# An antibody Fv against a Paraburkholderia lacunae cytoplasmic protein

A tyrosine on one of the target's helices sits among the antibody's loops, with a phenylalanine one turn along and acidic residues nearby. The target is a cytoplasmic protein from Paraburkholderia lacunae, or possibly one domain of it. Structures here are computed, and every gain or loss reflects a prediction about the interface, not a measured affinity.

Target sequence: MIEDRDLALEVSNRMLKINASIDDSIIFVQQHCSVEEIERFKMAMGEVMYKVFEEALIPIYKKHPDLVPKGQRVSGIND

Starting Fv: VH: QVQLQQSGPGLVKPSQTLSLTCGISGDSVSNSDSAWNWLRQSPSRGLEWLGRTEFLSEWRNDYAVSMKSRITINPDTSRNQFSLQLNSVTPEDTAVYYCARNSSRPGLFFGYSFDVWGRGTLVTVSS VL: QSVLTQPPSASGTPGQRVTISCSGSSSIIDGLAANWYQQVPGKPPKLLIYYAYLHPSGVSDRFSGSKSGTSASLAISGLQSEDEADYYCEAFDKDENASVFGGGTKLTVL

Folding the sequences together gives this model.
Amino acid sequence: MIEDRDLALEVSNRMLKINASIDDSIIFVQQHCSVEEIERFKMAMGEVMYKVFEEALIPIYKKHPDLVPKGQRVSGIND
Amino acid sequence: QVQLQQSGPGLVKPSQTLSLTCGISGDSVSNSDSAWNWLRQSPSRGLEWLGRTEFLSEWRNDYAVSMKSRITINPDTSRNQFSLQLNSVTPEDTAVYYCARNSSRPGLFFGYSFDVWGRGTLVTVSS
Amino acid sequence: QSVLTQPPSASGTPGQRVTISCSGSSSIIDGLAANWYQQVPGKPPKLLIYYAYLHPSGVSDRFSGSKSGTSASLAISGLQSEDEADYYCEAFDKDENASVFGGGTKLTVL
């Protein structure tokens, strides 16, 4: 993925912020929308957040295992 | 931490209603970050998900397609518990029944995993 | 009909590495990734791996998960006698809004 550790750190932080913003949007939908809208949105955005994890974060962590957030254990990387 | 306490009768006659209750400690049945499930396990069918209740902006129930005509799951916020009722039981409903919590907010992404389980209740359907 | 397929049995000797597979349709595995559970006889299932890769606190590093396409795998390294149990994969079927379990794999430690 990204060779330079300082650049990889910056990119991984940006990806984590994207997932945090998606989660904030889920919270907003939960507070204001119908049950059916909440369920559809949570499911759709859960898939998006998982793709960010699998396609962006996992490859960064494989190259730079020390970038895995504290308290999180990822199989084959920092376990 | 979070614990689930199951109760209910272990013997039910055919055509009657199976009723089980799952008490919750360390979490709330109305916590919107959790969902509350019933499952069962038998040698012939393996592990089966039966249904779920969860509080979003209101209570939402989802049931396995095979069970929809016979199953009801009810939350009880005053007792911090949730129940299973399965109508018109037959011997094929003999199984160990579990309640379980989904953790829906693992930090990086959204989804369901069963992170807390009750100890199980063997229910035998026999005359 | 959506199903997750696991081998019915697996075996190994102490210290070996054993891998258990789980396969299903892309709508099941690719969407939400597989979760893995250990069940010791007489006890409820215990979550080992979630979202194909992640460990709950308190789960040994000897258990690891991976995913490729519509297949997920659980690996157990440094096999020990207490690893003798049934192992289940599970995934969310978004089309039915339902959890689906594999048939389970009985692991024997020789």
């Amino acid at each position: 993925m990204i060779e330079d550790r300082d650049l990889a750190l910056e990119v991984s932080n940006r990806m984590l912020k994207i997932n945090a913003s998606i989660d904030d949007s889920i919270i907003f939908v939960q507070q204001h929308c119908s049950v059916e809208e909440i369920e559809r949105f949570k499911m759709a955005m859960g898939e998006v957040m998982y793709k960010v994890f699998e396609e962006a974060l996992i490859p960064i962590y494989k190259k730079h295992p020390d970038l895995v957030p504290k308290g999180q254990r990822v199989s084959g990387i920092n376990d | 931490q979070v614990q689930l306490q199951q109760s209910g009768p272990g013997l039910v006659k055919p055509s009657q209603t199976l009723s089980l209750t799952c008490g919750i400690s360390g979490d709330s049945v109305s916590n919107s970050d959790s969902a509350w499930n019933w499952l069962r396990q038998s040698p012939s069918r393996g592990l089966e998900w039966l249904g779920r209740t969860e509080f979003l902006s209101e209570w939402r129930n989802d049931y396995a397609v095979s069970m929809k005509s016979r199953i009801t799951i009810n939350p009880d916020t005053s007792r911090n518990q949730f129940s299973l009722q399965l109508n018109s039981v037959t011997p094929e409903d003999t199984a160990v029944y579990y309640c379980a919590r989904n953790s829906s907010r693992p930090g990086l992404f959204f989804g369901y995993s069963f992170d807390v389980w009750g100890r199980g209740t063997l229910v035998t359907v026999s005359s | 009909q959506s199903v997750l397929t696991q081998p019915p049995s697996a075996s190994g000797t102490p210290g070996q590495r054993v891998t258990i597979s789980c396969s299903g349709s892309s709508s099941i595995i690719d969407g939400l990734a597989a979760n893995w559970y250990q069940q010791v006889p007489g006890k409820p299932p215990k979550l080992l791996i979630y979202y194909a890769y992640l460990h709950p606190s308190g789960v040994s590093d000897r258990f690891s998960g991976s995913k490729s396409g519509t297949s997920a795998s659980l690996a157990i390294s440094g096999l020990q006698s207490e690893d003798e149990a049934d192992y289940y994969c599970e995934a969310f079927d978004k089309d039915e809004n339902a959890s689906v379990f594999g048939g389970g794999t009985k692991l024997t430690v020789l």

Binder residues are marked HC (heavy chain) or LC (light chain), and unmarked residues belong to the target. Numbering is sequential along each chain. Each variant is built on and compared with the working design, the best so far, and its mutations carry forward only where stated.

## The aromatic patch and the CDR-H2 edge

Variant 1 combines F to G at HC position 109, A to S at LC position 33 and Y to N at LC position 53, for a large predicted loss. HC F109 originally lies against M49, Y50 and F53, LC A33 against Y50, and LC Y53 against F53, with backbone hydrogen bonds to S75. The variant cannot be placed reliably, plausibly because so much aromatic surface goes at once.

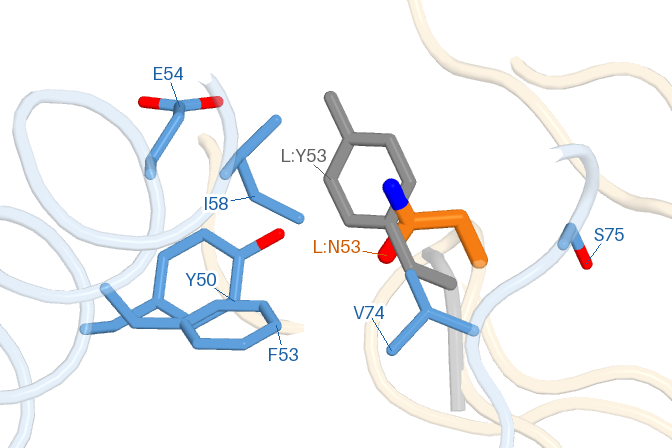
Y to N at LC position 53 near Y50, F53 and S75, with the old side chain gray, the new one orange and target residues blue. Here and below, any dashes link polar atoms that lie close in one sampled model; the text counts only contacts that most of the models share.

Variant 2, R to Y at HC position 60 in CDR-H2, makes no appreciable predicted difference. Tyrosine keeps arginine's contact with V35 and E39 but not its salt bridge to E39, suggesting that this charge pair is dispensable.

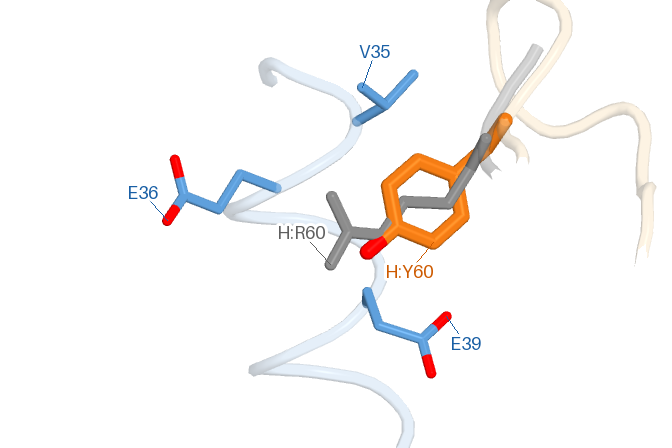
R to Y at HC position 60 beside V35, E36 and E39.

Variant 3 has L to Y at HC position 108, F to L at HC position 109 and F to Y at LC position 92, and the prediction holds level. HC Y108 keeps L16 but gives up F53 and a backbone bond to N19. HC L109 still covers Y50 and F53, and LC Y92 still meets M43, so much of the nonpolar contact survives.

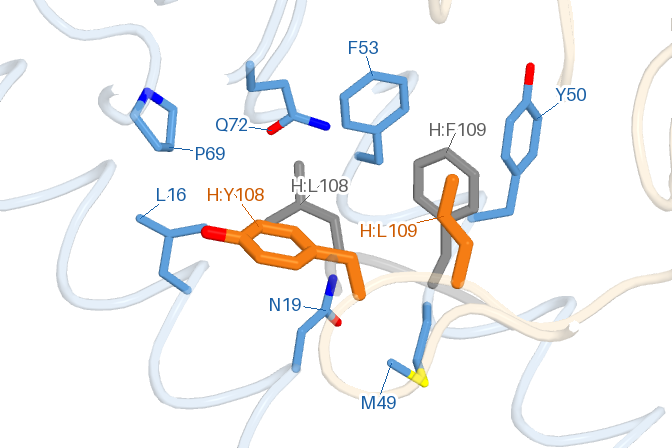
L to Y at HC position 108 and F to L at HC position 109, with L16, Y50 and F53.

A predicted loss follows in variant 4, S to Y at HC position 57. Serine hydrogen-bonds to the backbone of C33, whereas tyrosine leaves the pose uncertain. The ring may be too bulky for this close approach.

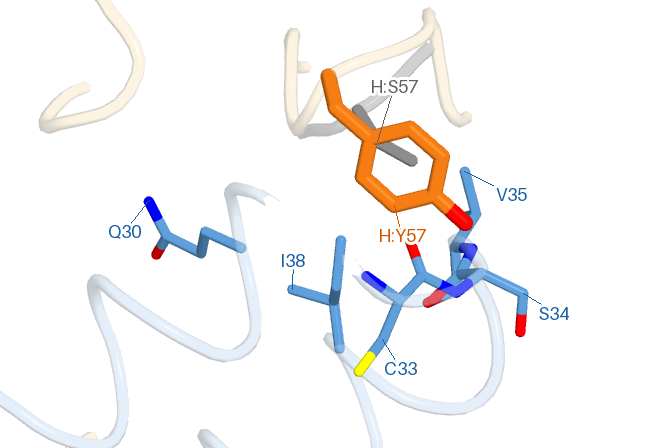
S to Y at HC position 57, laid onto the earlier pose, near C33, S34 and V35.

## CDR-H3 and the helix bearing Y50

Variant 5 brings F to Y at HC position 109, D to Y at LC position 30 and P to T at LC position 56, and gives a predicted gain. HC residue 109 moves from the aromatic patch to K42. LC residue 30 sheds both a salt bridge to K51 and an unfavorable approach to E54, and now just grazes E47. LC T56 retains the backbone bond to R73, while LC Y51 and LC K67 make new contacts with Y50. No single mutation can be credited, and all three enter the working design.

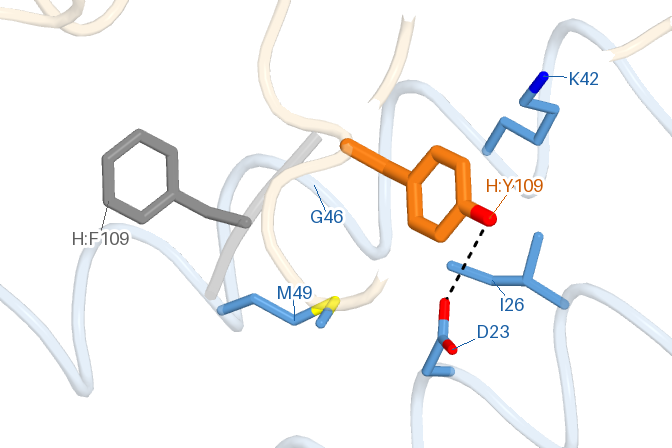
F to Y at HC position 109, with the old binder laid onto the new pose, near D23, K42 and M49.

With Y to H at HC position 109, variant 6 shows neither predicted gain nor loss. Histidine trades contact with K42 for a hydrogen bond to D23, apparently an even exchange.

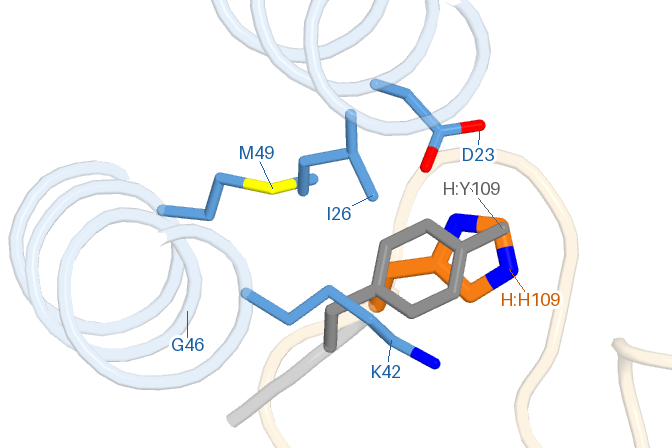
Y to H at HC position 109 near D23 and K42.

Variant 7 joins Y to H at HC position 109 with Y to Q at LC position 51 and K to L at LC position 94. The predicted loss is large. HC H109 leaves K42 and only brushes M49. LC Q51 touches Y50 without the earlier backbone bond, and LC L94 meets M43 instead of forming a salt bridge with E47. Since histidine alone is tolerated, the LC mutations are the likelier cause.

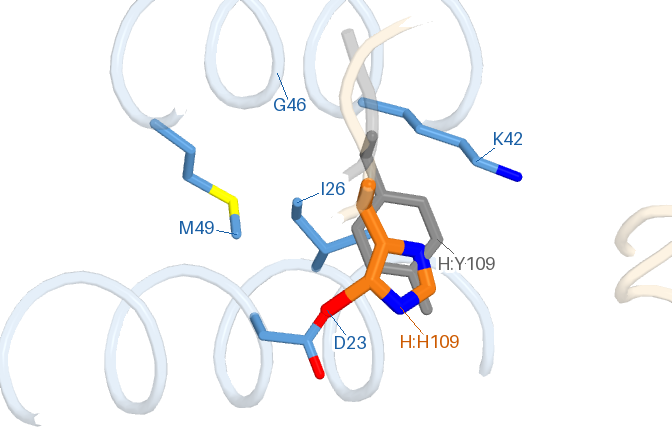
Y to H at HC position 109 near K42, G46 and M49.

Variant 8 changes A to Y at LC position 33, Y to N at LC position 53 and F to T at LC position 92, incurring a large predicted loss. The Fv adopts a different pose. LC Y33 adds a hydrogen bond to the G46 backbone, and LC N53 bonds to Y50 and E54, but the bonds from LC residue 53 to S75 disappear and LC T92 no longer reaches M43. New polar contacts seem unable to replace the original fit.

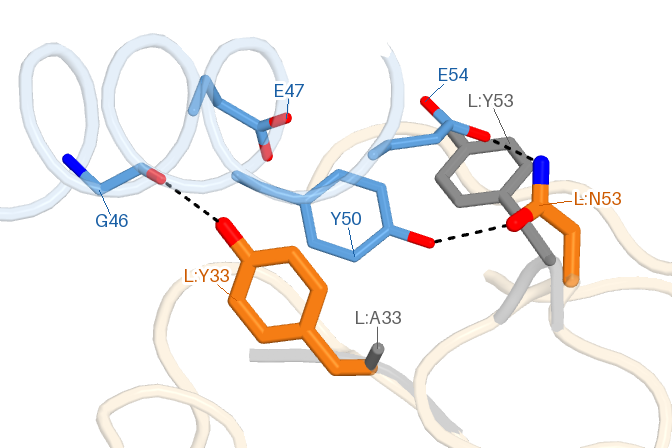
Y to N at LC position 53 and A to Y at LC position 33, with the old binder laid onto the new pose, near G46, Y50 and E54.

## CDR-L2 and the target's C-terminal loop

H to L at LC position 55 earns variant 9 a predicted gain and joins the working design. Leucine preserves the backbone pairing with R73 and rests against R73 and S75, giving up histidine's side-chain hydrogen bonds and its contact with D79. LC D61 loses its salt bridge to R73, while HC L108 and HC F110 settle against F53. Nonpolar contact along the paired backbone may suit this loop better than extra polar bonds.

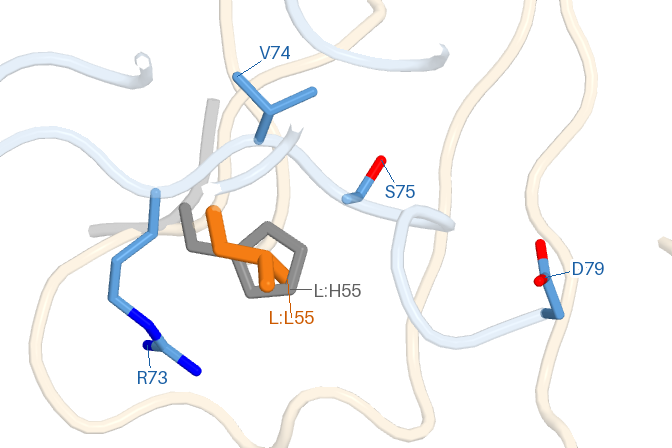
H to L at LC position 55 beside R73, S75 and D79.

Variant 10 restores three starting residues, through Y to F at HC position 109, L to H at LC position 55 and T to P at LC position 56, at a large predicted loss. HC F109 swaps K42 and M49 for F53, which HC L108 leaves. LC H55 regains a bond to S75, but LC P56 lacks threonine's backbone bond to R73. The result agrees with the preference for leucine, without separating the three effects.

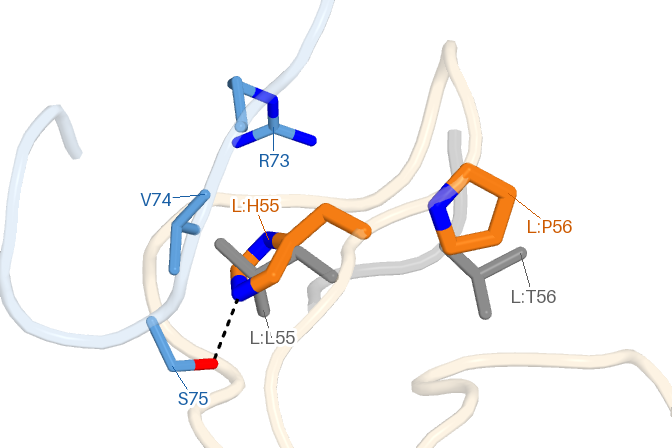
L to H at LC position 55 and T to P at LC position 56 along R73, V74 and S75.

In variant 11, L to H at HC position 56, A to N at LC position 33 and Y to N at LC position 53 produce a large predicted loss. No dependable pose emerges. Previously, HC L56 covers V35, I38 and E39, LC A33 meets Y50, and LC Y53 links E54 and I58 to S75. Making all three more polar probably weakens both ends of the interface.

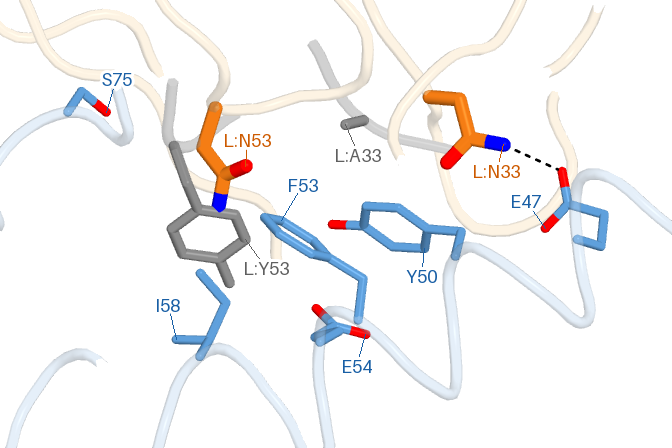
Y to N at LC position 53 and A to N at LC position 33 near Y50, E54 and S75.

## The loops around K42 and Y50

Variant 12 carries Y to S at HC position 109, F to Y at HC position 110 and A to S at LC position 52, yielding a predicted gain. The HC pair previously touches K42, M49, Y50 and F53, but now has no steady contact. Instead, HC S104 makes a backbone bond to K42, and HC R105 pairs with D23 and lies against I27. LC S52 turns a glancing contact with Y50 into a hydrogen bond. Either that bond or the rearranged CDR-H3 could be responsible, and the working design takes all three mutations.

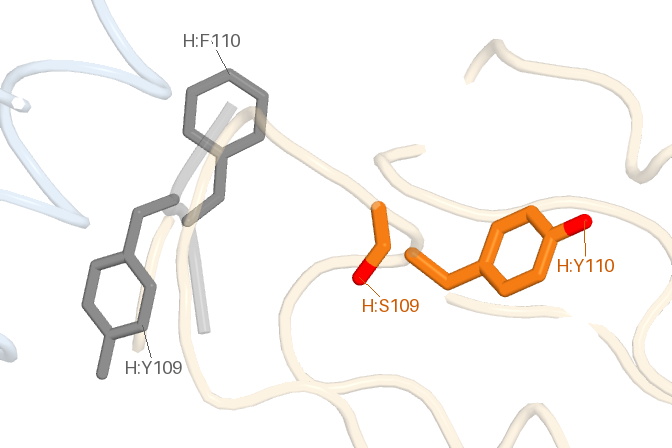
F to Y at HC position 110 and Y to S at HC position 109, with the old binder laid onto the new pose and no target residue close enough to draw.

Variant 13, with R to Y at HC position 60, G to L at HC position 111 and A to P at LC position 33, leaves the prediction essentially unchanged. HC Y60 contacts V35 and E39 without a salt bridge, and LC P33 stays against Y50. HC L111 newly reaches G46, perhaps offsetting the lost contacts of HC S104 and HC R105.

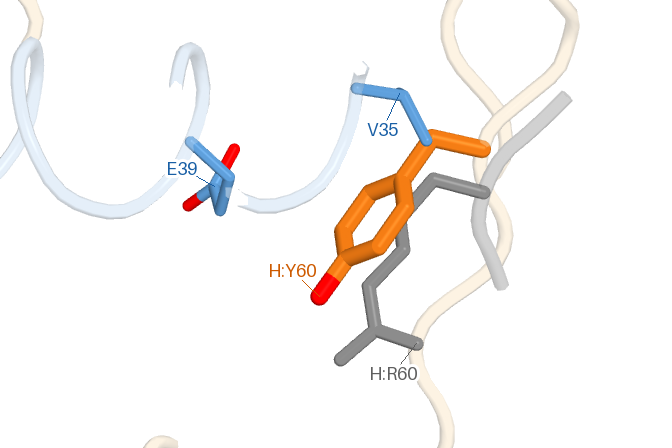
R to Y at HC position 60 beside V35 and E39.

Y to E at LC position 30, variant 14, is predicted to be neutral. Tyrosine has no steady partner here and glutamate only skims K51 and E54, so the position appears peripheral.

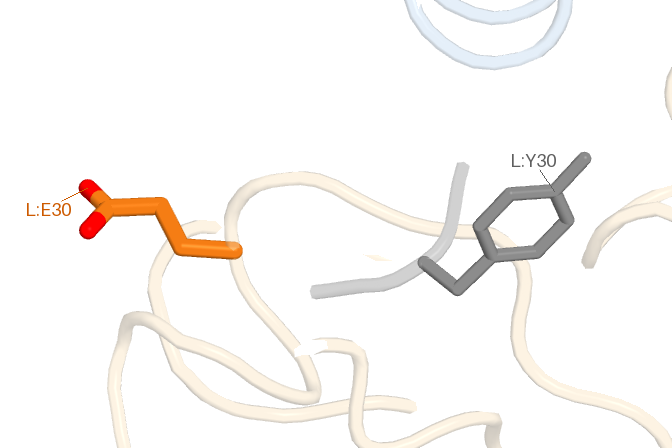
Y to E at LC position 30, with the old binder laid onto the new pose and no target residue close enough to draw.

For variant 15, L to S at LC position 32, the predicted result is a draw. Both side chains make only marginal contact with Y50, and a new hydrogen bond from LC K67 to Y50 brings no evident benefit.

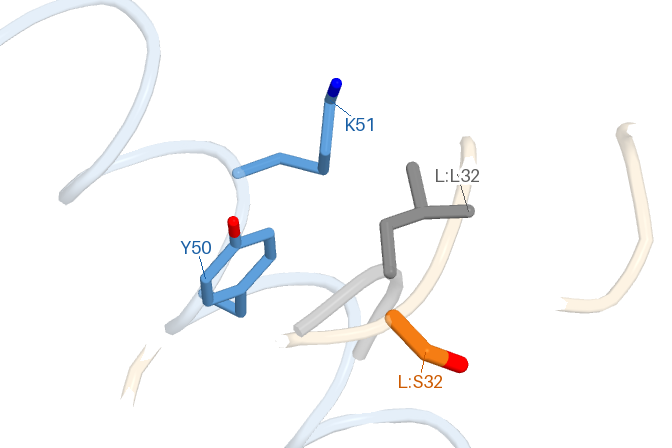
L to S at LC position 32 near Y50 and K51.

Variant 16 introduces Y to V at LC position 51, Y to P at LC position 53 and N to L at LC position 97, and suffers a large predicted loss. The pose becomes unreliable. The tyrosines together cover Y50, F53, E54 and I58, and LC N97 hydrogen-bonds to E39. Proline also lacks a backbone NH, which could disrupt the pairing with S75.

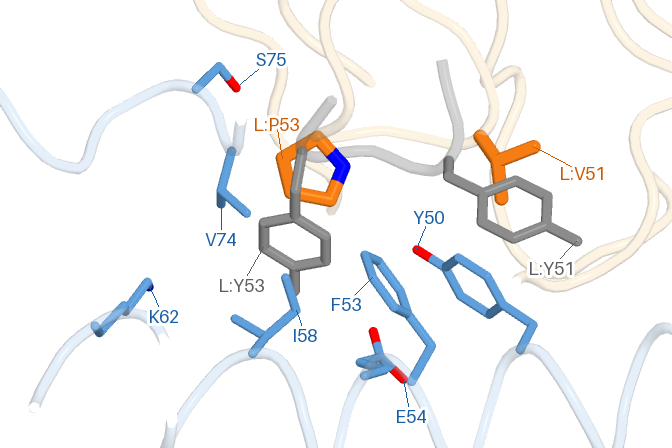
Y to P at LC position 53 and Y to V at LC position 51 near Y50, F53, I58 and S75.

Variant 17 makes S to L at HC position 32, G to L at HC position 111 and T to A at LC position 56, with little predicted change. HC residue 32 remains at the fringe of Q30 and K42, and LC A56 keeps the backbone bond to R73. HC L111 gains Y50 and HC Y110 gains K42, possibly balancing the lost contacts of HC S104 and HC R105.

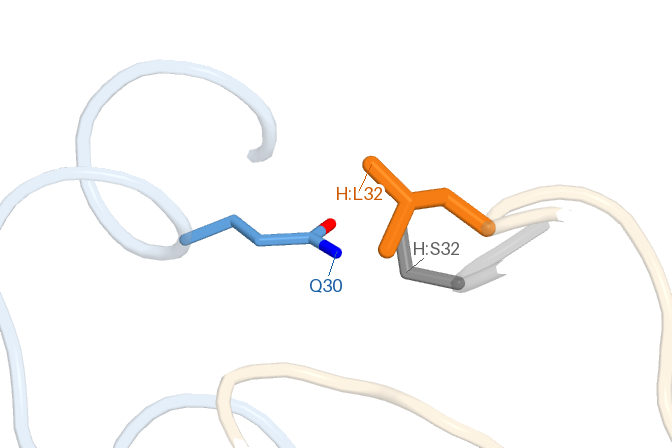
S to L at HC position 32 near Q30.

## The whole interface

Variant 12 is the best design overall, a large predicted gain over the start with a confidently modelled interface. It differs from the start at HC S109 and Y110, and at LC Y30, S52, L55 and T56.

Final Fv: VH: QVQLQQSGPGLVKPSQTLSLTCGISGDSVSNSDSAWNWLRQSPSRGLEWLGRTEFLSEWRNDYAVSMKSRITINPDTSRNQFSLQLNSVTPEDTAVYYCARNSSRPGLSYGYSFDVWGRGTLVTVSS VL: QSVLTQPPSASGTPGQRVTISCSGSSSIIYGLAANWYQQVPGKPPKLLIYYSYLLTSGVSDRFSGSKSGTSASLAISGLQSEDEADYYCEAFDKDENASVFGGGTKLTVL

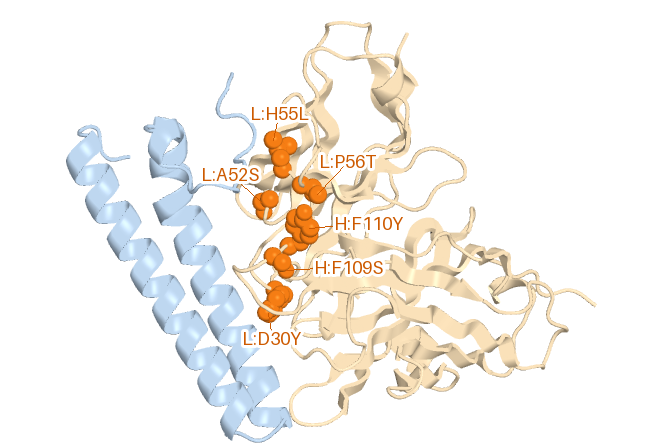
The final complex, with the target pale blue, the binder pale orange and side chains that differ from the start as orange spheres.

The predictions favor a CDR-L2 that spans the Y50/F53 patch and pairs its backbone with R73 and S75. That means tyrosines at LC positions 51 and 53, leucine at LC position 55, and a hydrogen-bonding serine at LC position 52, although only the leucine is tested alone. Every variant replacing LC Y53 shows a large predicted loss, always alongside other mutations.

Around this core, the favored designs keep a compact residue at LC position 33, an aromatic at LC position 92 against M43, and LC K94 opposite E47. At the other end, they keep nonpolar HC L56 over V35 and I38, with a small serine at HC position 57. CDR-H3 can meet the target in several ways, and HC position 60 and LC positions 30 and 32 tolerate the changes tried. The predictions argue against a bulky ring at HC position 57, and against combinations that strip the CDR-L2 tyrosines or disturb that loop's backbone bonds.